# Fitting a nanobody to RNA 2',3'-cyclic phosphodiesterase

The site on RNA 2',3'-cyclic phosphodiesterase posed a problem of mixed chemistry. Aromatic rings lay among basic and acidic side chains, so a binder had to cover nonpolar surface while compensating polar groups for the water they lost. Everything said here about structures and binding came from computational prediction rather than measurement.

Target sequence: MSKRLFVSIDLDGLAEAIAAVQDRFEGASGLNVVDPEQAHVTLKFLGDTDPDRLPELTDELTVAVEESGVAPFEARFGGLGAFPSEEYITVVWVGVREGGAAMIDLHDAIEDRTVAMGFDPADHDFTPHVTVARMDHAGGKEQVQTVLREADPSVGPLDVTDVRLTESVLTDEGPEYSTLESFEL

Starting nanobody sequence: EVQLVESGGGLVKPGGSLRLSCAASGFTFSDYVMAWFRQAPGKEREFVSAIFFGGPPRYADSVKGRFTISRDNAKNSLYLQMNSLRAEDTAVYYCAREKTVRGYHDYDPGHYWGQGTLVTVSS

In silico complex, binder last:
Amino acid sequence: MSKRLFVSIDLDGLAEAIAAVQDRFEGASGLNVVDPEQAHVTLKFLGDTDPDRLPELTDELTVAVEESGVAPFEARFGGLGAFPSEEYITVVWVGVREGGAAMIDLHDAIEDRTVAMGFDPADHDFTPHVTVARMDHAGGKEQVQTVLREADPSVGPLDVTDVRLTESVLTDEGPEYSTLESFEL
Amino acid sequence: EVQLVESGGGLVKPGGSLRLSCAASGFTFSDYVMAWFRQAPGKEREFVSAIFFGGPPRYADSVKGRFTISRDNAKNSLYLQMNSLRAEDTAVYYCAREKTVRGYHDYDPGHYWGQGTLVTVSS
Repeated sequence: MSKRLFVSIDLDGLAEAIAAVQDRFEGASGLNVVDPEQAHVTLKFLGDTDPDRLPELTDELTVAVEESGVAPFEARFGGLGAFPSEEYITVVWVGVREGGAAMIDLHDAIEDRTVAMGFDPADHDFTPHVTVARMDHAGGKEQVQTVLREADPSVGPLDVTDVRLTESVLTDEGPEYSTLESFEL
Repeated sequence: EVQLVESGGGLVKPGGSLRLSCAASGFTFSDYVMAWFRQAPGKEREFVSAIFFGGPPRYADSVKGRFTISRDNAKNSLYLQMNSLRAEDTAVYYCAREKTVRGYHDYDPGHYWGQGTLVTVSS
């Protein structure tokens, strides 16, 4: 049975701050907030992965994190954006104000090793971000756009000391995440 | 393997109509947001329209009222009806699928792309 995997930096201890950001969008039709306890920065989306590959993947991620040269760092988050764009909103996110260069270095090292293993390469530049909500339809688009343009929240600080291999399982109540492995910086 | 194959492009006079189709395979079509993008010569690829799982579809301001996106989940097909075409609609049109499946919040901003179909609007 395949496992749906991604590599993440988790926003441990920041759920209340993330929930406060989500409250700005209250009432926006079609917008579904993520569980604020599950907020994270995705460093690499791996997708459906054969469990037989986990030992090799774990070994490669260990090397990638070491090769990145990234030591523990402080991150700060702020600002709002949308992917793919403000005119076409699929997700709403909080940006990274401090620590983004370290996150990019981690991403690049992980990308190089996972692509060499046969995982799909990223087809866009990596933009560090924290997803806070996803749109299922466009009903609330104007309200979301207004908040995106007018709000400038701050979240953090976060002491980043590890990177995690995370499994996502979709349930009736949304995705549930569990950490398969942690990789110390 | 995700495959998206566009068809229906061609040469049309201003004011005319075309209907683009995109045949999808290699994934559960109904689980994904589908979109049309276009790229005119010398310009970046730009959003045209997207269709979600319910509710109203999305349109770029430049095409609202003239273009209609639709999907047929039973046929794994995406459509773009283009009416009242203008010279500025000349572009290669791409069928696109979001990489992230419905319900997951670990969004990858990339898309899977078709090969494109050329639409030329000229007298």

Residues were numbered sequentially along each chain, without an antibody numbering scheme. Each candidate carried one replacement and was compared with the reference, the best design up to that point.

## G to L at position 110

The predicted outcome of G to L at position 110 was a loss in target engagement. This CDR3 glycine had only grazed target D123 and H124, and the leucine candidate could not be placed reliably. The loop may have needed glycine's small size or backbone freedom.

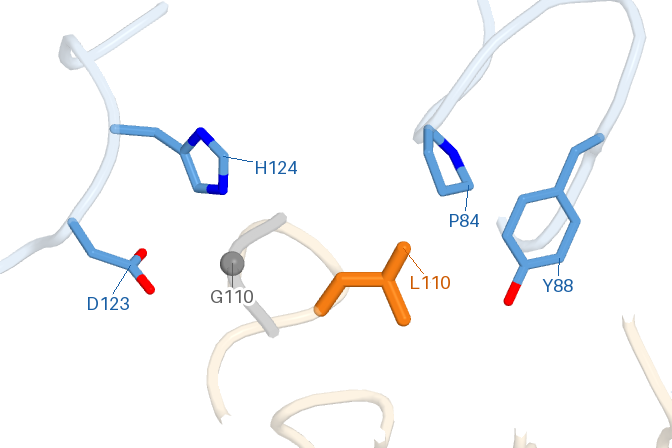
G to L at position 110, laid onto the reference pose, with the old residue gray, the new one orange and target P84, Y88, D123 and H124 blue. Only one of the repeated predictions is pictured each time, with dashes for its possible hydrogen bonds; the discussion ignores those that don't recur across predictions.

## D to F at position 106

Replacing D with F at position 106 pushed modelled binding downward. In CDR3, the aspartate had formed a salt bridge with target R4 and rested against F6 and F45. Phenylalanine yielded no dependable binding geometry, suggesting that another ring could not substitute for the charge pair, even beside aromatic neighbours.

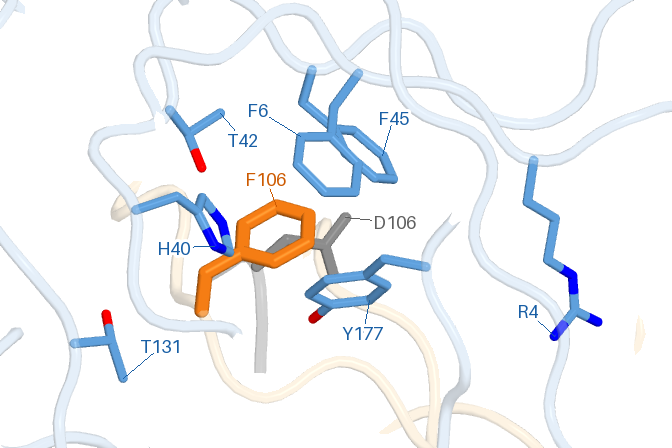
D to F at position 106, with target residues including R4, F6 and F45.

## V to I at position 33

Introduced into CDR1, V to I at position 33 improved the predicted affinity. Valine had scarcely reached target Y88, whereas isoleucine packed against both Y88 and T90. Binder T100 and V101 also gained backbone hydrogen bonds to target R134. The extra methylene group probably filled a small gap, and this candidate became the reference.

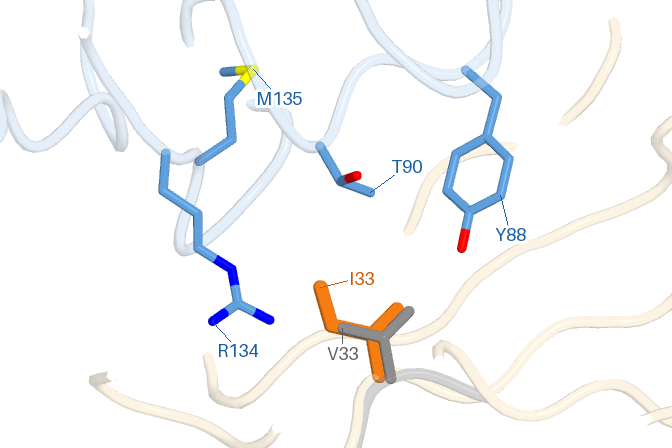
V to I at position 33, with target Y88, T90, R134 and M135.

## G to T at position 103

Following G to T at position 103, the nanobody was predicted to bind far more weakly. The CDR3 glycine had made only glancing contact with target R134, L170 and P175, and no trustworthy complex emerged with threonine. A branched side chain may have crowded the site or disfavoured the loop's turn.

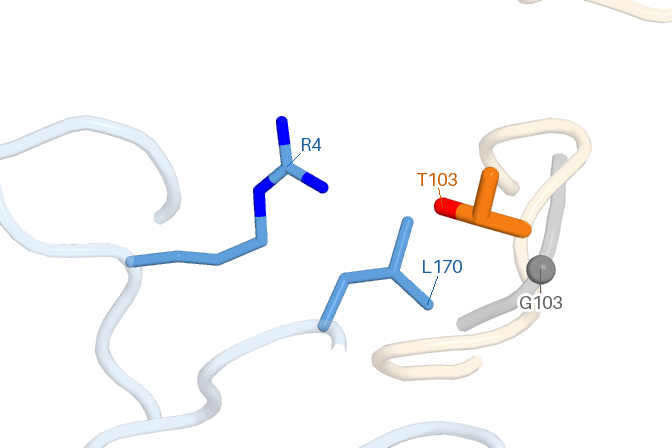
G to T at position 103, with target R4 and L170.

## Y to D at position 104

The main point about Y to D at position 104 was that it weakened the computed interaction. The CDR3 tyrosine had lain against target R4, S168 and L170. Aspartate kept the L170 contact and a backbone hydrogen bond to target R134, while adding a salt bridge to R4 and a hydrogen bond to S168. Among other shifts, binder E98 lost its salt bridge to R134. The new polar bonds perhaps failed to repay the costs of removing the ring and desolvating a carboxylate.

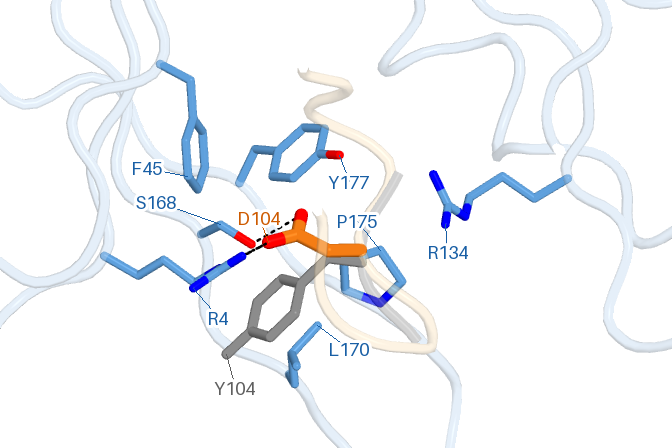
Y to D at position 104, with target residues including R4, R134, S168 and L170.

## H to I at position 105

For H to I at position 105, the modelled result was a loss of binding. Histidine in CDR3 had touched target V34 and P175; isoleucine kept V34 but exchanged P175 for T131 and R134. Binder V101 and Y104 lost their backbone hydrogen bonds to target R134, and binder Y107 lost its hydrogen bond to target T90. The replacement thus appeared to unsettle the surrounding loop.

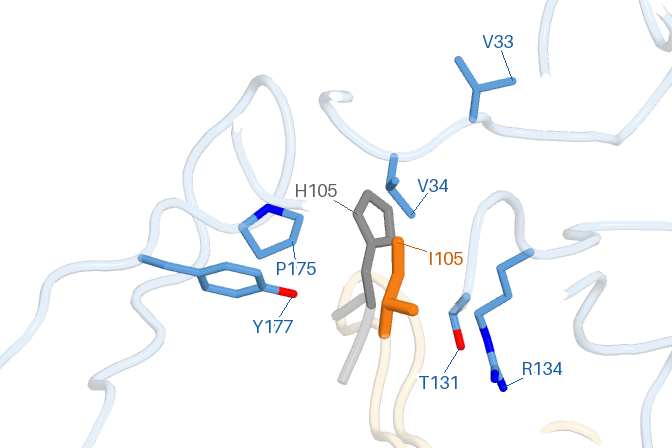
H to I at position 105, with target residues including V34, T131, R134 and P175.

## P to T at position 109

Changing P to T at position 109 lowered predicted binding. The CDR3 proline had packed against target F83 and H124, but threonine retained only F83. Although hydrogen bonds appeared elsewhere, target R134 lost its salt bridge to binder E98 and its backbone hydrogen bonds with binder T100 and V101. Proline's rigidity had plausibly helped organize the loop.

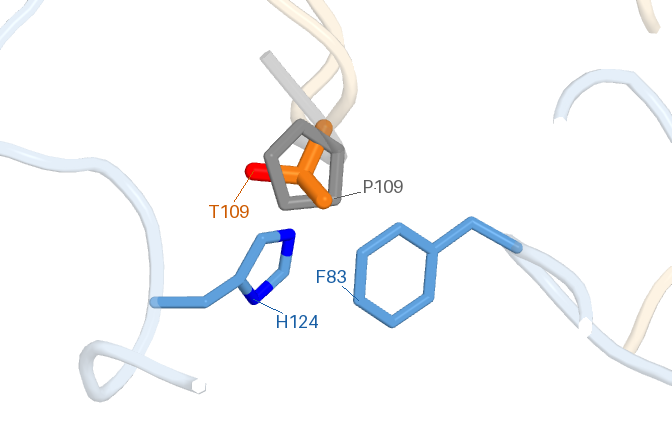
P to T at position 109, with target F83 and H124.

## G to E at position 55

Placed in CDR2, G to E at position 55 severely compromised the expected affinity. Glycine had just brushed target H137, and the glutamate candidate had no reliable docked arrangement. Bulk, backbone strain or repulsion from target D136 could have contributed, but the contacts did not settle the cause.

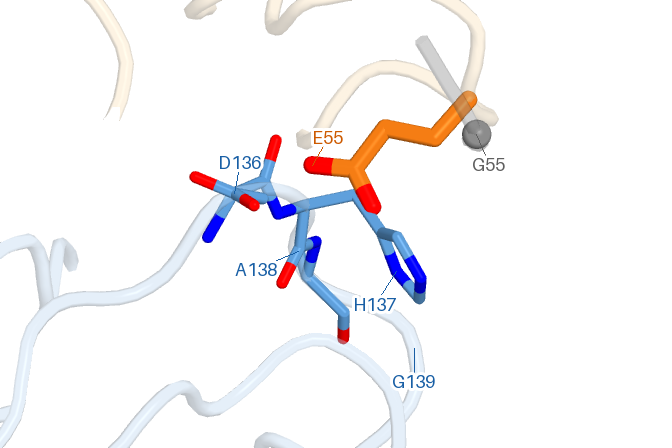
G to E at position 55, laid onto the reference pose, with target D136, H137, A138 and G139.

## P to E at position 109

After P to E at position 109, the nanobody was modelled as binding much more weakly. No convincing pose showed what replaced proline's contacts with target F83 and H124. Like threonine, glutamate removed the ring's constraint on CDR3, and its charge may have imposed a further penalty beside F83.

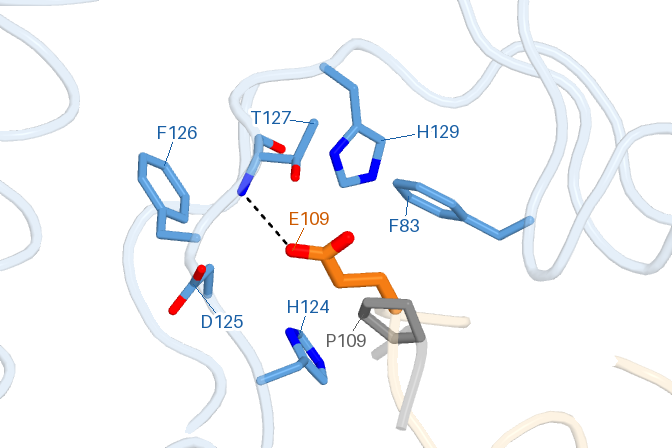
P to E at position 109, with target residues including F83, H124 and D125.

## A to K at position 50

The essential finding for A to K at position 50 was a greatly weakened predicted interaction. This CDR2 alanine had nestled against target Y88, as had binder A35, F37 and F47 in the starting complex. The lysine candidate's placement was uncertain, but a long, charged side chain probably fitted poorly in that nonpolar enclosure.

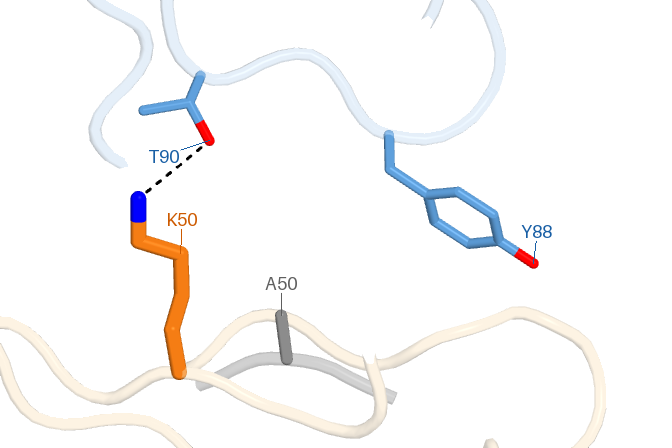
A to K at position 50, with target Y88 and T90.

## V to P at position 101

The computed outcome of V to P at position 101 was improved engagement. Proline preserved valine's backbone hydrogen bond to target R134 and added packing against target R4. Binder D108 reached target F45, while binder E98 traded its salt bridge with R134 for a hydrogen bond to target Y88. Proline may have stabilized a suitable CDR3 conformation. This candidate, which retained I33, became the reference.

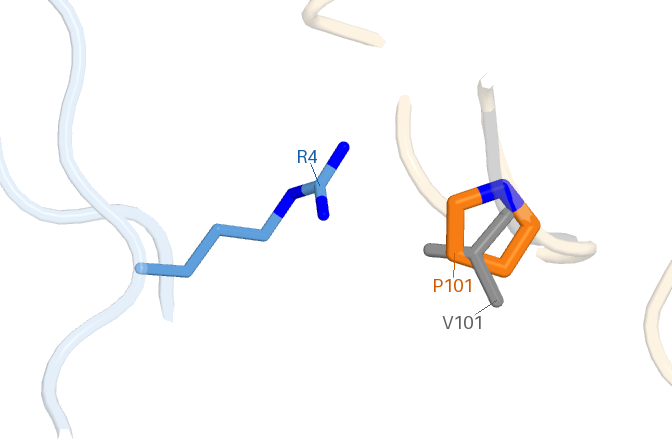
V to P at position 101, with target R4.

## P to S at position 56

In effect, P to S at position 56 left predicted binding about where it was. The CDR2 proline had contacted target H137 and G139; serine kept H137 and formed a hydrogen bond to the backbone of target A138. Target E87 lost packing with binder F47 and lay near the similarly charged binder D61. Gains and losses apparently balanced, and the reference kept proline.

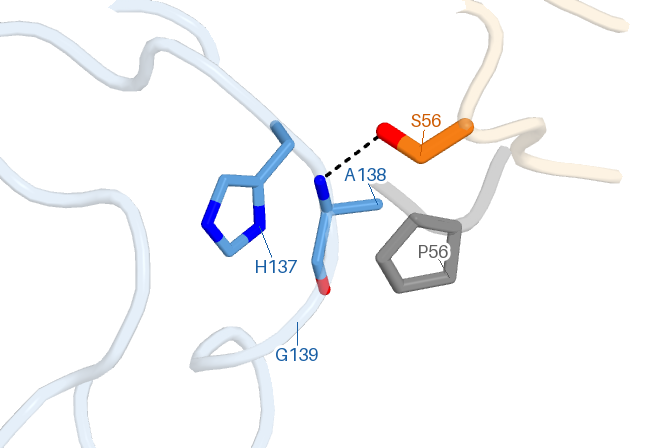
P to S at position 56, with target H137, A138 and G139.

## T to Y at position 100

Introduced into CDR3, T to Y at position 100 gave a much poorer computed affinity. Threonine had engaged target R134 through packing and a backbone hydrogen bond, whereas tyrosine lay against target F45. Other CDR3 contacts formed, but binder I33, F52 and P56 lost packing with target T90, A138 and G139, respectively. The large ring seemed to displace the other binding loops.

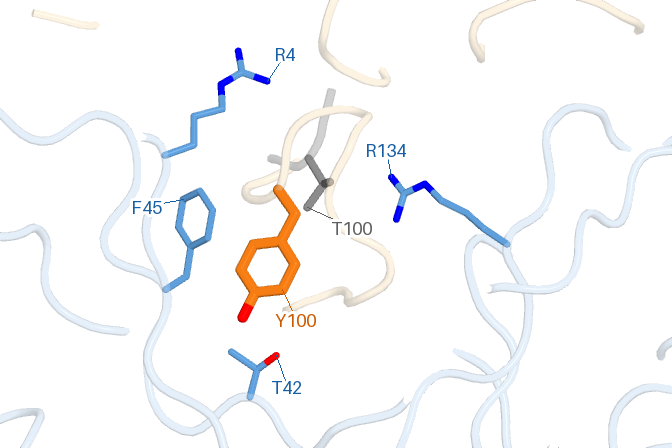
T to Y at position 100, with target R4, T42, F45 and R134.

## R to D at position 58

Following R to D at position 58, the nanobody was predicted to bind far more strongly. The CDR2 arginine had hydrogen-bonded to the backbone of target E87, but had also held a positive charge near target K141. Aspartate gave up that bond, maintained packing with target A138 and K141, and formed a salt bridge with K141. The backbones of binder P56 and target A138 also became hydrogen-bonded. Turning repulsion into attraction was the likeliest explanation, and the replacement was carried forward.

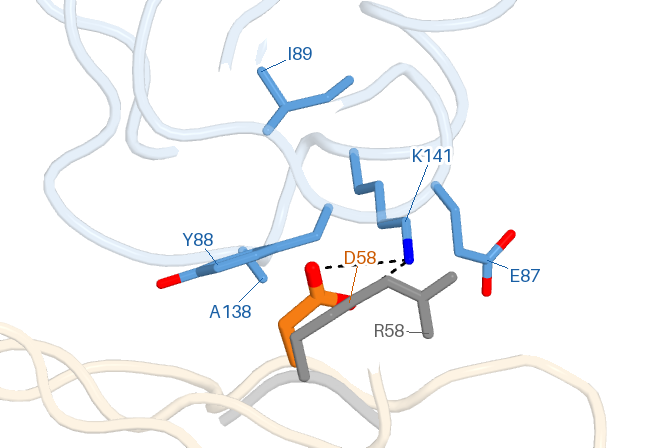
R to D at position 58, with target residues including E87, A138 and K141.

## H to W at position 105

The point to note about H to W at position 105 was that it left the modelled interaction essentially unchanged. Tryptophan preserved histidine's contacts with target V34 and P175 and added D35. Binder P101 gained contact with target R4, while binder P109 lost target F83. Given the isoleucine result, a flat ring reaching P175 seemed more important than size. The reference retained histidine.

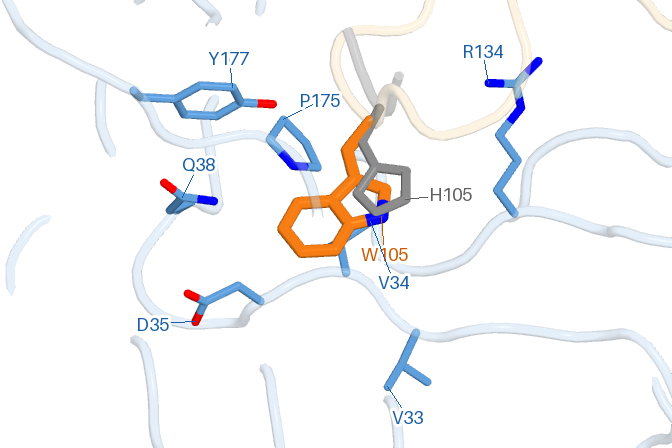
H to W at position 105, with target residues including V34, D35 and P175.

## The resulting design and what the target favoured

The best design combined V to I at position 33, V to P at position 101 and R to D at position 58. Its complex was modelled with confidence, and its predicted binding far exceeded that of the starting nanobody.

Final sequence: EVQLVESGGGLVKPGGSLRLSCAASGFTFSDYIMAWFRQAPGKEREFVSAIFFGGPPDYADSVKGRFTISRDNAKNSLYLQMNSLRAEDTAVYYCAREKTPRGYHDYDPGHYWGQGTLVTVSS

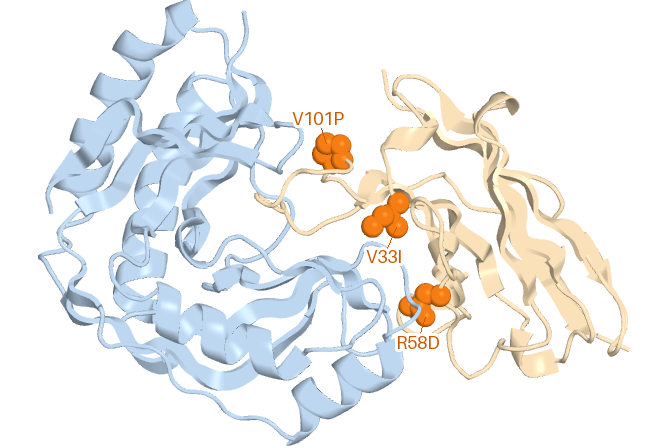
The final complex, with the target pale blue, the binder pale orange and the side chains that differ from the start as orange spheres.

The predictions favoured a nonpolar enclosure for target Y88, built from binder A35, F37, F47 and a small A50, with binder I33 and F52 covering target T90. They also favoured acidic side chains at binder positions 58 and 106, opposite target K141 and R4. In CDR3, they preferred a compact T100, prolines at 101 and 109, and aromatic rings at 104 and 105, with positions 100, 101 and 104 holding target R134 through backbone hydrogen bonds.

The changes to avoid, by the same predictions, were larger residues at binder glycines 55, 103 and 110, bulk at 100, long charged side chains at 50 or 109, and positive charge facing target K141. A new salt bridge was not sufficient in itself: it accompanied better predicted binding where it replaced repulsion, but worse where it cost an aromatic ring.